Tuning a minibinder against a Microbacterium tetratricopeptide repeat protein

The target is a tetratricopeptide repeat protein from Microbacterium, or possibly one domain of it, with this sequence: MTANIGTPQQKVKFQRAHMLVERKAYDKAEVLFREIVEIDPKSMIGCQASVSYGELLTFTDPDAAQAVLEAAVENMEAYPNEEVLDWDRERAAQLLAALAEA

Its binding site is a helical surface near the N-terminus, and the starting design is an 88-residue minibinder: SELLEELIKALGKFKGIDPKKVKEEFSSASPKDSNLYFVLYADYLNYALSKSEDEKDKEELRKVARSVRKYLESQNAEIPEDVFEYLD

Here is the predicted structure of the unmutated complex.
């Protein structure tokens, strides 16, 4: 079964969103991550974008953050052997644990 | 191709960008996908312009970024507003 990586458009949008995070342009980054998640949440890039989007939401809307991160964890189960998602799985778990203790 | 070589040369100064991977992305890309990659790497140049303190390096980056912008405009490509924010 071939992994659903996502489209070049989503890859570019994801990479640009992270550049915006580095510039501390969090509002613009959030918009780009959200667009990816709304269009294709189940691709590998969509899962990565969901974790990044959920992380930004922890600062402004913890209930939404929890929902997004829980969906990302579930969606990443489609890719159990994809090492590229190892960090995203660990990060989502850390963020969910932090939200549960708040 | 001349634009791509200039772009790759400019990108070669950045840590974390592999010129071989950049060439592979462009060589396997459709014309529309190629424009997406030009936008992505223009954003890298824009970020470098915002961080650089060496005016000679900045002028080299500006020249490449202007060429990419001109090319994208000639293609009627969609260009995000913030990709060339620090160019002028």
């Amino acid at each position: 079964m071939t992994a659903n990586i996502g489209t070049p458009q989503q890859k570019v949008k994801f990479q640009r969103a992270h550049m915006l995070v580095e510039r501390k342009a969090y509002d613009k980054a959030e918009v780009l991550f959200r667009e990816i998640v709304e269009i294709d949440p189940k691709s590998m890039i969509g899962c990565q974008a969901s974790v990044s989007y959920g992380e930004l939401l922890t600062f402004t809307d913890p209930d939404a953050a929890q929902a997004v991160l829980e969906a990302a964890v579930e969606n990443m189960e489609a890719y159990p052997n994809e090492e590229v998602l190892d960090w995203d799985r660990e990060r989502a778990a850390q963020l969910l644990a932090a939200l549960a203790e708040a | 191709s001349e634009l791509l070589e200039e772009l790759i040369k400019a990108l070669g100064k950045f840590k974390g960008i592999d010129p071989k991977k950049v060439k592979e992305e462009f060589s396997s890309a459709s014309p529309k996908d190629s424009n997406l990659y030009f936008v992505l790497y223009a954003d890298y140049l824009n970020y470098a312009l915002s961080k650089s303190e060496d005016e000679k390096d900045k002028e080299e980056l500006r020249k490449v970024a202007r060429s990419v912008r001109k090319y994208l405009e000639s293609q009627n490509a969609e260009i995000p507003e913030d990709v060339f924010e620090y160019l002028d």

The target's site runs from P8, Q9, K11 and V12, through Q15 and R16, to M19, L20, E22, R23 and K28. Nothing here is measured: every structure and outcome is a computed prediction.

The binder initially faces the site mainly with helix 3, using D33, L36, L40, D43, Y44 and Y47. Its helix 2 supplies E25, which forms a salt bridge with target K11, while P80 and D82 in a binder loop meet target R16.

1. The change Y47→H replaces a helix 3 tyrosine that rests against target M19 and R23. The mutant is predicted to bind about as well as the starting design, which remains the best so far. The histidine keeps the contact with R23 but loses M19, and binder L36 slips away from target P8. In this pose, those contacts appear to be dispensable.

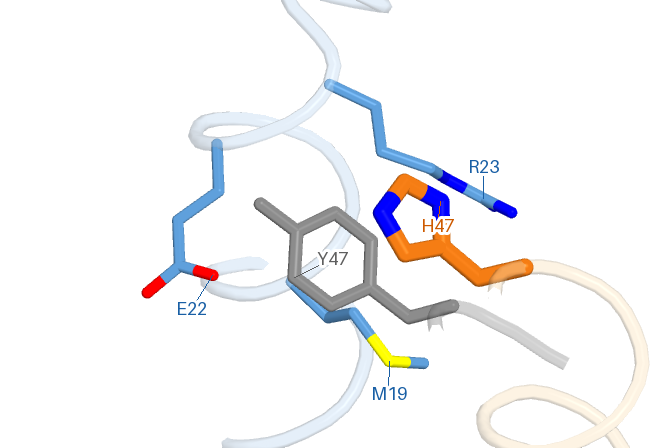
Y47→H near target M19, E22 and R23, with the old side chain gray, the new one orange and target residues blue. Throughout, dashed lines are the polar contacts of just the one model drawn; the text counts only contacts that most of the models share.

2. This mutant combines D43→I in helix 3 with E85→H in the loop. D43 forms a salt bridge with target R16, while E85 has no steady partner. Together the changes greatly strengthen predicted binding, and both are carried forward. The pose shifts, placing I43 against target Q15 and H85 against target R23. Binder Y37, V39 and L40 gain contacts with target P8, V12 and K11 respectively, while Y44 leaves target M19 and Y47 leaves target R23. A more hydrophobic helix face may seat better, and losing two negative charges may also matter, but neither change can be credited alone.

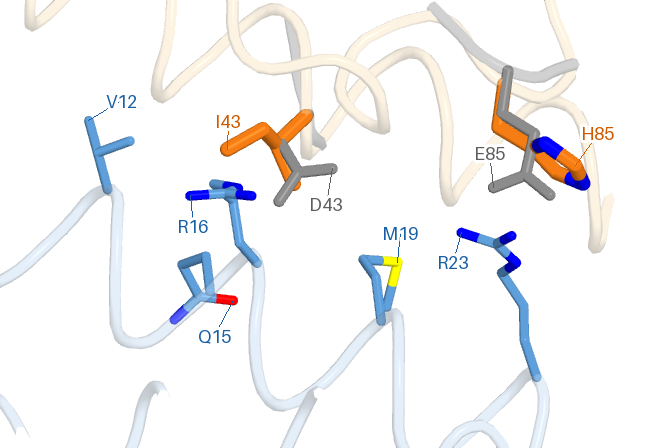
D43→I and E85→H near target Q15, R16 and R23, with the old binder laid onto the new pose.

3. L36→D and Y47→H both fall in helix 3, where L36 touches target P8 and Q9, and Y47 now touches target M19 and E22. Our model suggests that the pair severely hinders recognition of the target, so it is dropped. D36 keeps both neighbors and hydrogen-bonds to Q9, and H47 hydrogen-bonds to E22. New hydrogen bonds do not guarantee a gain: stripping water from an aspartate beside a nonpolar proline probably costs more than they return.

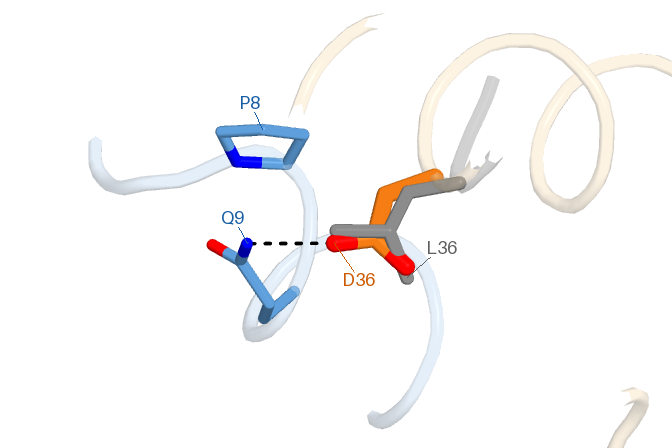
L36→D beside target P8 and Q9.

4. Here L36→D accompanies V39→M, one turn along helix 3. The leucine lies against target P8 and Q9, and the valine against target V12. Evaluated computationally, the pair hurts binding badly and is discarded. The binder cannot be placed reliably, leaving no new contacts to interpret. Suspicion falls on the aspartate, which this mutant shares with mutant 3.

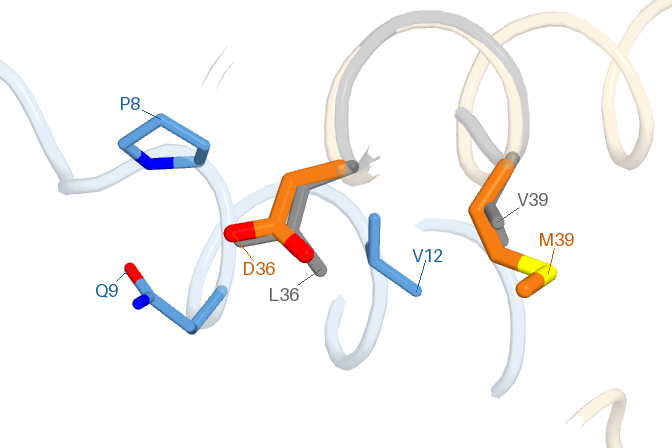
L36→D and V39→M on the earlier design's pose, with target P8, Q9 and V12.

5. L40→I alters a helix 3 leucine nestled among target K11, V12 and Q15, and D82→G removes the loop's salt bridge to target R16. The prediction is a far poorer binder than the best design so far, with no dependable pose. Isoleucine branches closer to the backbone and may fit less well, while glycine gives up the charge and may loosen the loop. Either could be responsible.

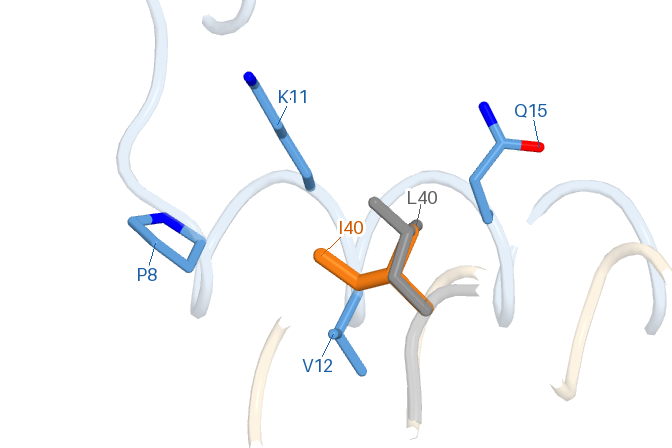
L40→I on the earlier design's pose, with target P8, K11, V12 and Q15.

6. Y37→V and V39→I change helix 3 residues that touch target P8 and V12 respectively. The mutant is predicted to have sharply lower affinity and is not kept. I39 still meets V12, but V37 has no lasting contact with the target. Valine is plausibly too short to stand in for the aromatic ring, and an extra beta-branched residue may also destabilize the helix.

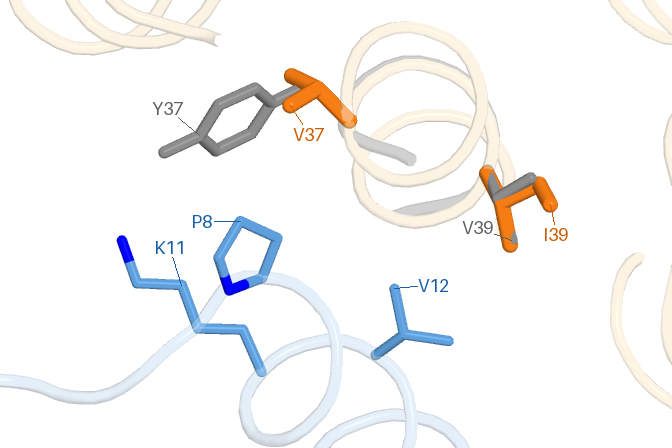
Y37→V and V39→I near target P8, K11 and V12.

7. Y37→I comes with I43→H, replacing the binder's ring beside target P8 and its isoleucine beside target Q15. This mutant is modelled as a much weaker binder than the best design so far. Its placement is uncertain, so contacts cannot explain the result. Loss of the ring and a more polar side chain at 43 are both candidates.

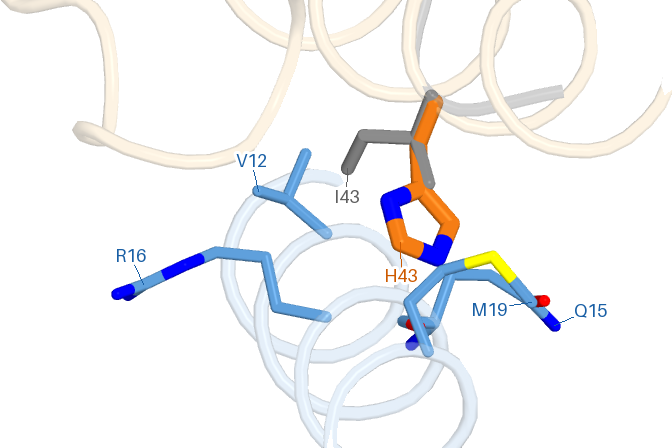
I43→H on the earlier design's pose, with target V12, Q15, R16 and M19.

8. K32→I changes a helix 3 lysine with no steady target contact, and L40→M changes the leucine among target K11, V12 and Q15. The pair greatly weakens predicted binding and is set aside. No trustworthy complex emerges. Methionine is hydrophobic but may lack the shape this spot needs, although an effect of losing the lysine cannot be excluded.

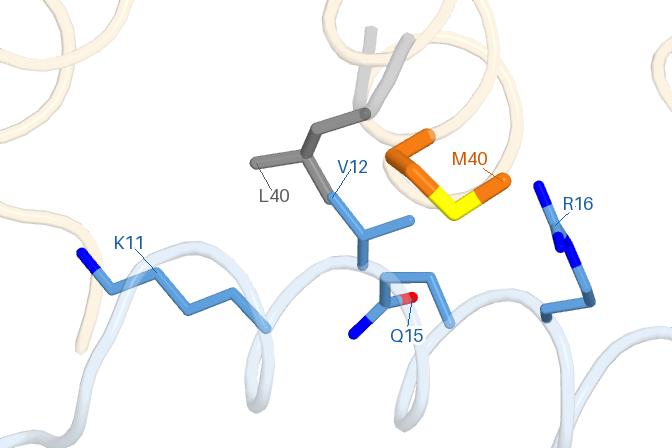
L40→M among target K11, V12, Q15 and R16.

9. Y37→K puts a charge where the binder's tyrosine meets target P8, and L40→T shortens the side chain facing target K11, V12 and Q15. Our model suggests that recognition suffers heavily, so the best design so far stands. The binder finds no convincing position, perhaps because two neighboring helical turns lose nonpolar surface at once.

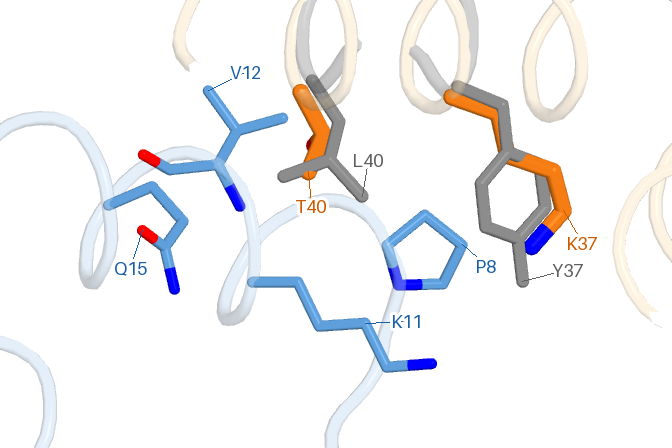
Y37→K and L40→T on the earlier design's pose, with target P8, K11, V12 and Q15.

10. D33→G and P80→F act on separate parts of the binder: D33 in helix 3 touches target P8, and P80 in the loop leans on target R16. In the computed evaluation they hurt binding severely, and neither is kept. With the pose unresolved, a backbone effect is only a guess: glycine tends to fray helices, and removing proline frees a loop.

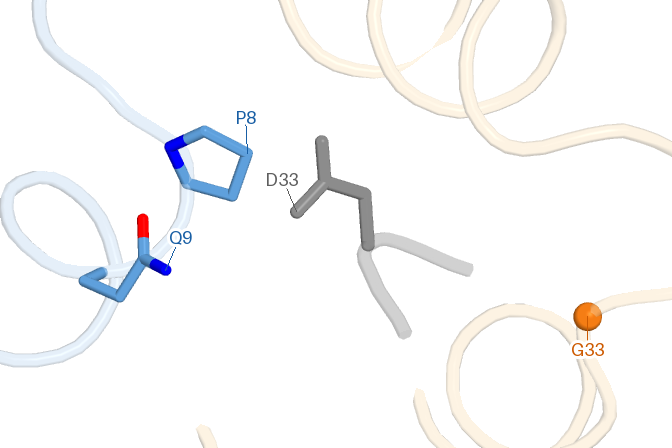
D33→G on the earlier design's pose, with target P8 and Q9.

11. L40→I returns, now with D82→R, altering the leucine against target K11, V12 and Q15 and reversing the charge paired with target R16. The mutant is expected to be a far poorer binder than the best design so far, and its pose is unreliable. Two facing arginines would probably repel, but the isoleucine shared with mutant 5 could account for both results.

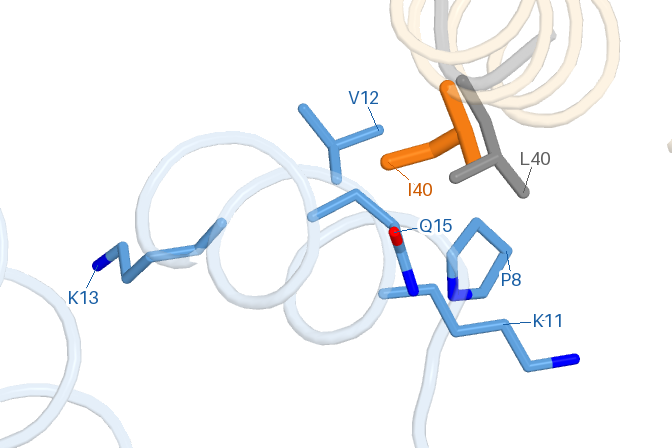
L40→I on the earlier design's pose, with target P8, K11, V12, K13 and Q15.

12. D33→L and L36→A change two binder residues that touch target P8, with L36 also reaching target Q9. The prediction classes this pair as strongly affinity-lowering, and it is dropped. No clear binding arrangement is found. Alanine may leave a gap that a leucine one turn earlier cannot fill, or the aspartate may matter in its own right.

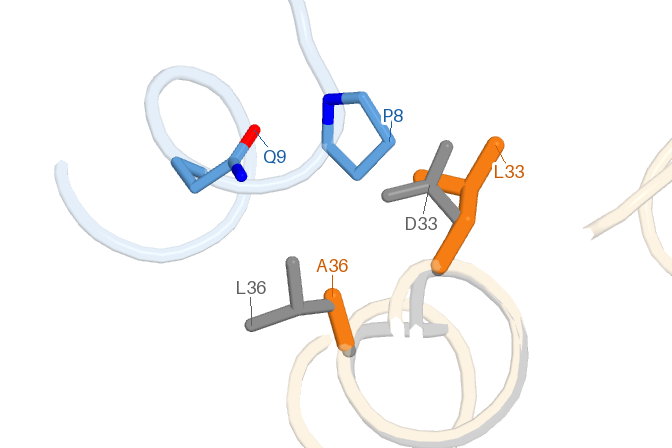
D33→L and L36→A on the earlier design's pose, with target P8 and Q9.

13. L40→E is paired with Y44→I in helix 3. L40 touches target K11, V12 and Q15, while Y44 lies against that same glutamine and hydrogen-bonds to it. The mutant is predicted to be a much weaker binder than the best design so far, without a settled pose. Glutamate would probably be costly to bury beside V12, and isoleucine has no hydroxyl to offer Q15.

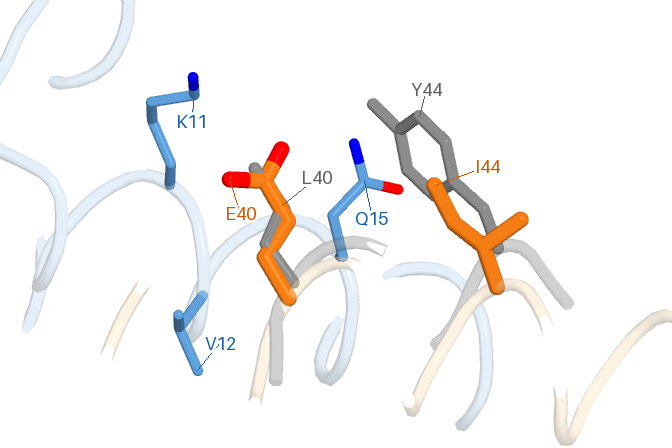
L40→E and Y44→I near target K11, V12 and Q15.

14. L40→Q and Y44→D replace the same leucine and tyrosine, which flank target Q15. These changes weaken modelled binding by a wide margin and are discarded. The complex is too uncertain to inspect. Both new side chains can form hydrogen bonds, which suggests that this ability does not make up for lost nonpolar bulk.

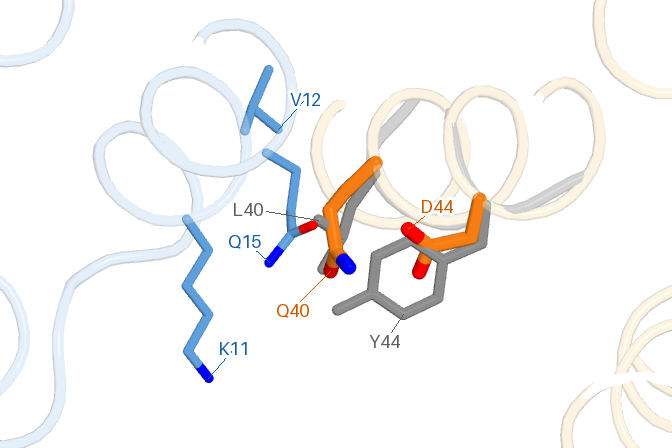
L40→Q and Y44→D on the earlier design's pose, with target K11, V12 and Q15.

15. D33→S and I43→V trim the binder side chains touching target P8 and Q15 respectively. Our model suggests that they greatly hinder recognition, so neither is retained. No reliable geometry is available to show why. Valine may fall short of Q15, or the binder may miss an aspartate that steadies the start of helix 3.

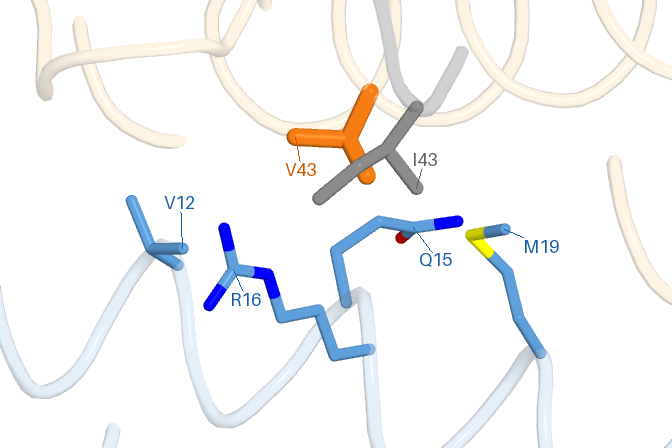
I43→V near target V12, Q15, R16 and M19.

16. K32→M replaces the binder lysine that lacks a steady partner, and Y37→F removes the hydroxyl from the ring beside target P8. When binding is computed, the pair does substantial harm, leaving the best design so far in place. The pose is again doubtful. Either the hydroxyl or the lysine may matter more than the contacts imply; mutant 8 also loses that lysine.

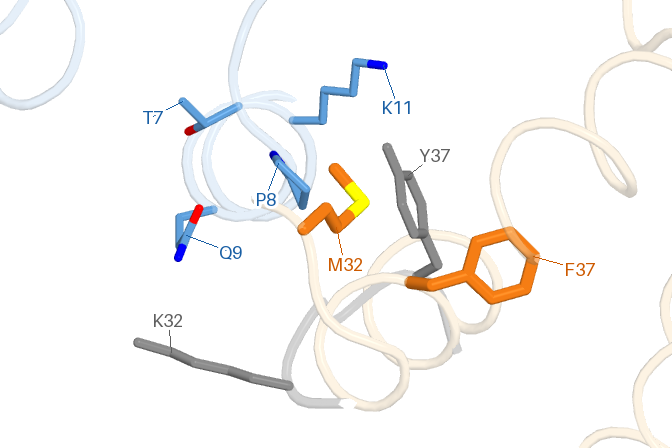
K32→M and Y37→F on the earlier design's pose, with target T7, P8, Q9 and K11.

17. L36→I and K51→R lie toward opposite ends of helix 3. L36 touches target P8 and Q9, whereas K51 only grazes target E22. The forecast is a far poorer binder than the best design so far. I36 retains P8 but loses Q9, and R51 holds no steady contact. Leucine's particular shape may count at 36, though the arginine could share the blame.

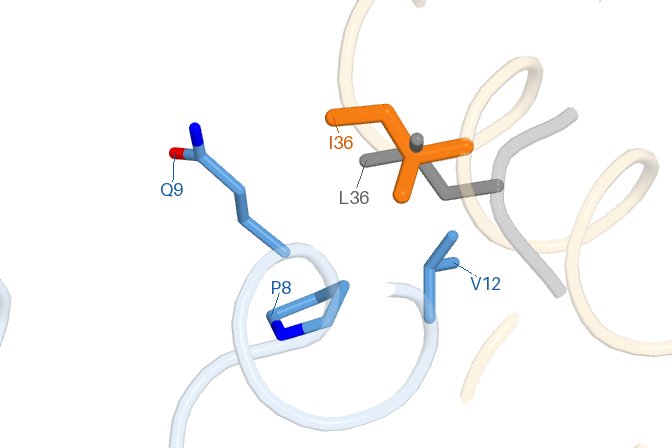
L36→I near target P8, Q9 and V12.

18. V39→M, on its own, lengthens the helix 3 side chain touching target V12. The change is predicted to be affinity-enhancing and joins D43→I and E85→H in the best design so far. M39 still meets V12, while binder I43, D82 and V83 gain contacts with target M19, L20 and R16 respectively. The flexible methionine may let the wider interface settle more closely. This also points to L36→D as the likely problem in mutant 4.

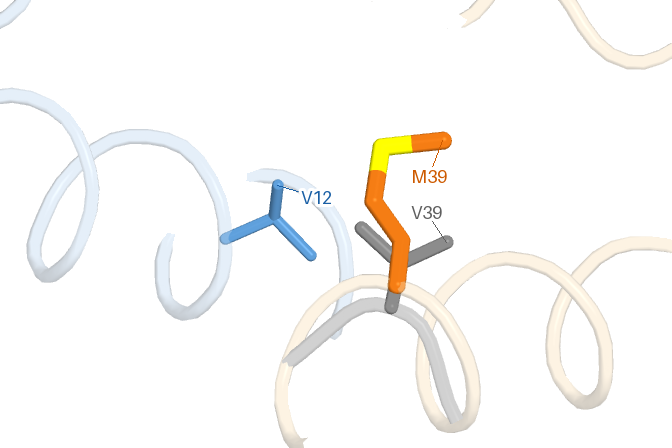
V39→M beside target V12.

19. L11→V, in the binder's helix 1, is combined with Y47→H. L11 has no steady target contact, and Y47 touches target M19 and E22. The mutant is predicted to be a stronger binder than the best design so far, and both changes are kept. H47 retains both neighbors and adds a hydrogen bond to E22, although binder I43 and Y86 lose touch with M19. That bond, absent in mutant 1 before the pose shifted, may explain the gain, but L11→V could contribute indirectly.

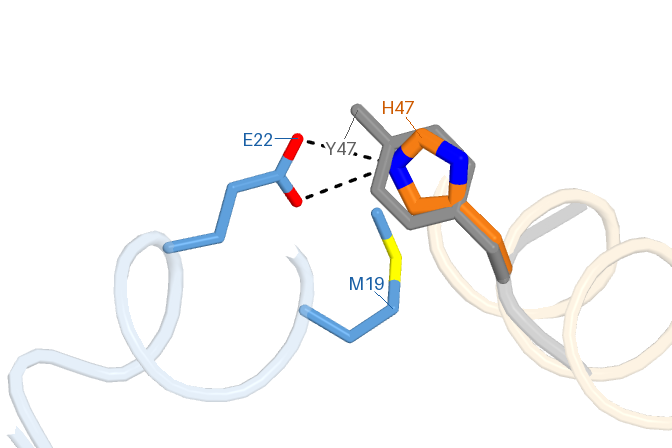
Y47→H beside target M19 and E22.

The overall best design is mutant 19, carrying L11→V, V39→M, D43→I, Y47→H and E85→H. Its interface is modelled with confidence, and it is predicted to bind far better than the start. Its sequence is: SELLEELIKAVGKFKGIDPKKVKEEFSSASPKDSNLYFMLYAIYLNHALSKSEDEKDKEELRKVARSVRKYLESQNAEIPEDVFHYLD

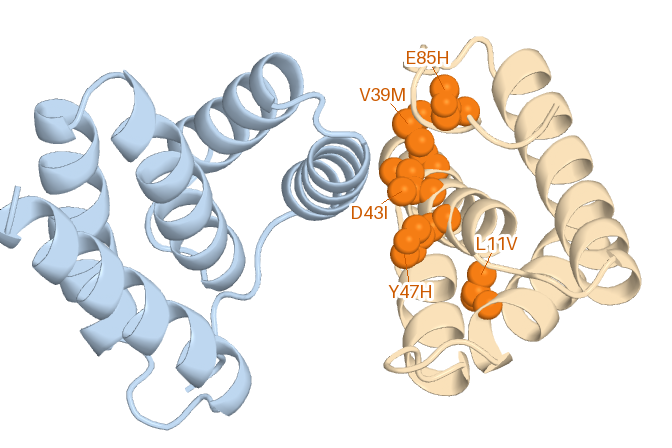
The final complex, with the target pale blue, the binder pale orange and side chains that differ from the start as orange spheres.

For this target, the predictions favor a binder helix with a largely hydrophobic face: L36 and Y37 against target P8, M39 against target V12, and L40 among target K11, V12 and Q15. Binder I43 and Y44 continue that face beside target Q15, with the tyrosine adding a hydrogen bond. Of the changes kept, only methionine at 39 shows its benefit in isolation.

Around this core, the favored design offers polar partners. Binder E25, E81 and D82 form salt bridges with target K11, K28 and R16 respectively. Binder H47 and K51 engage target E22, and H85 rests against target R23.

The predictions disfavor mutants that put charged, polar or smaller residues at binder positions 36 and 40, and even those with isoleucine there. Mutants replacing binder K32, D33, Y37, I43, Y44, K51, P80 or D82 also fare poorly. These warnings all come from paired changes, so the firmest guidance is the most repeated: keep leucine at 36 and 40.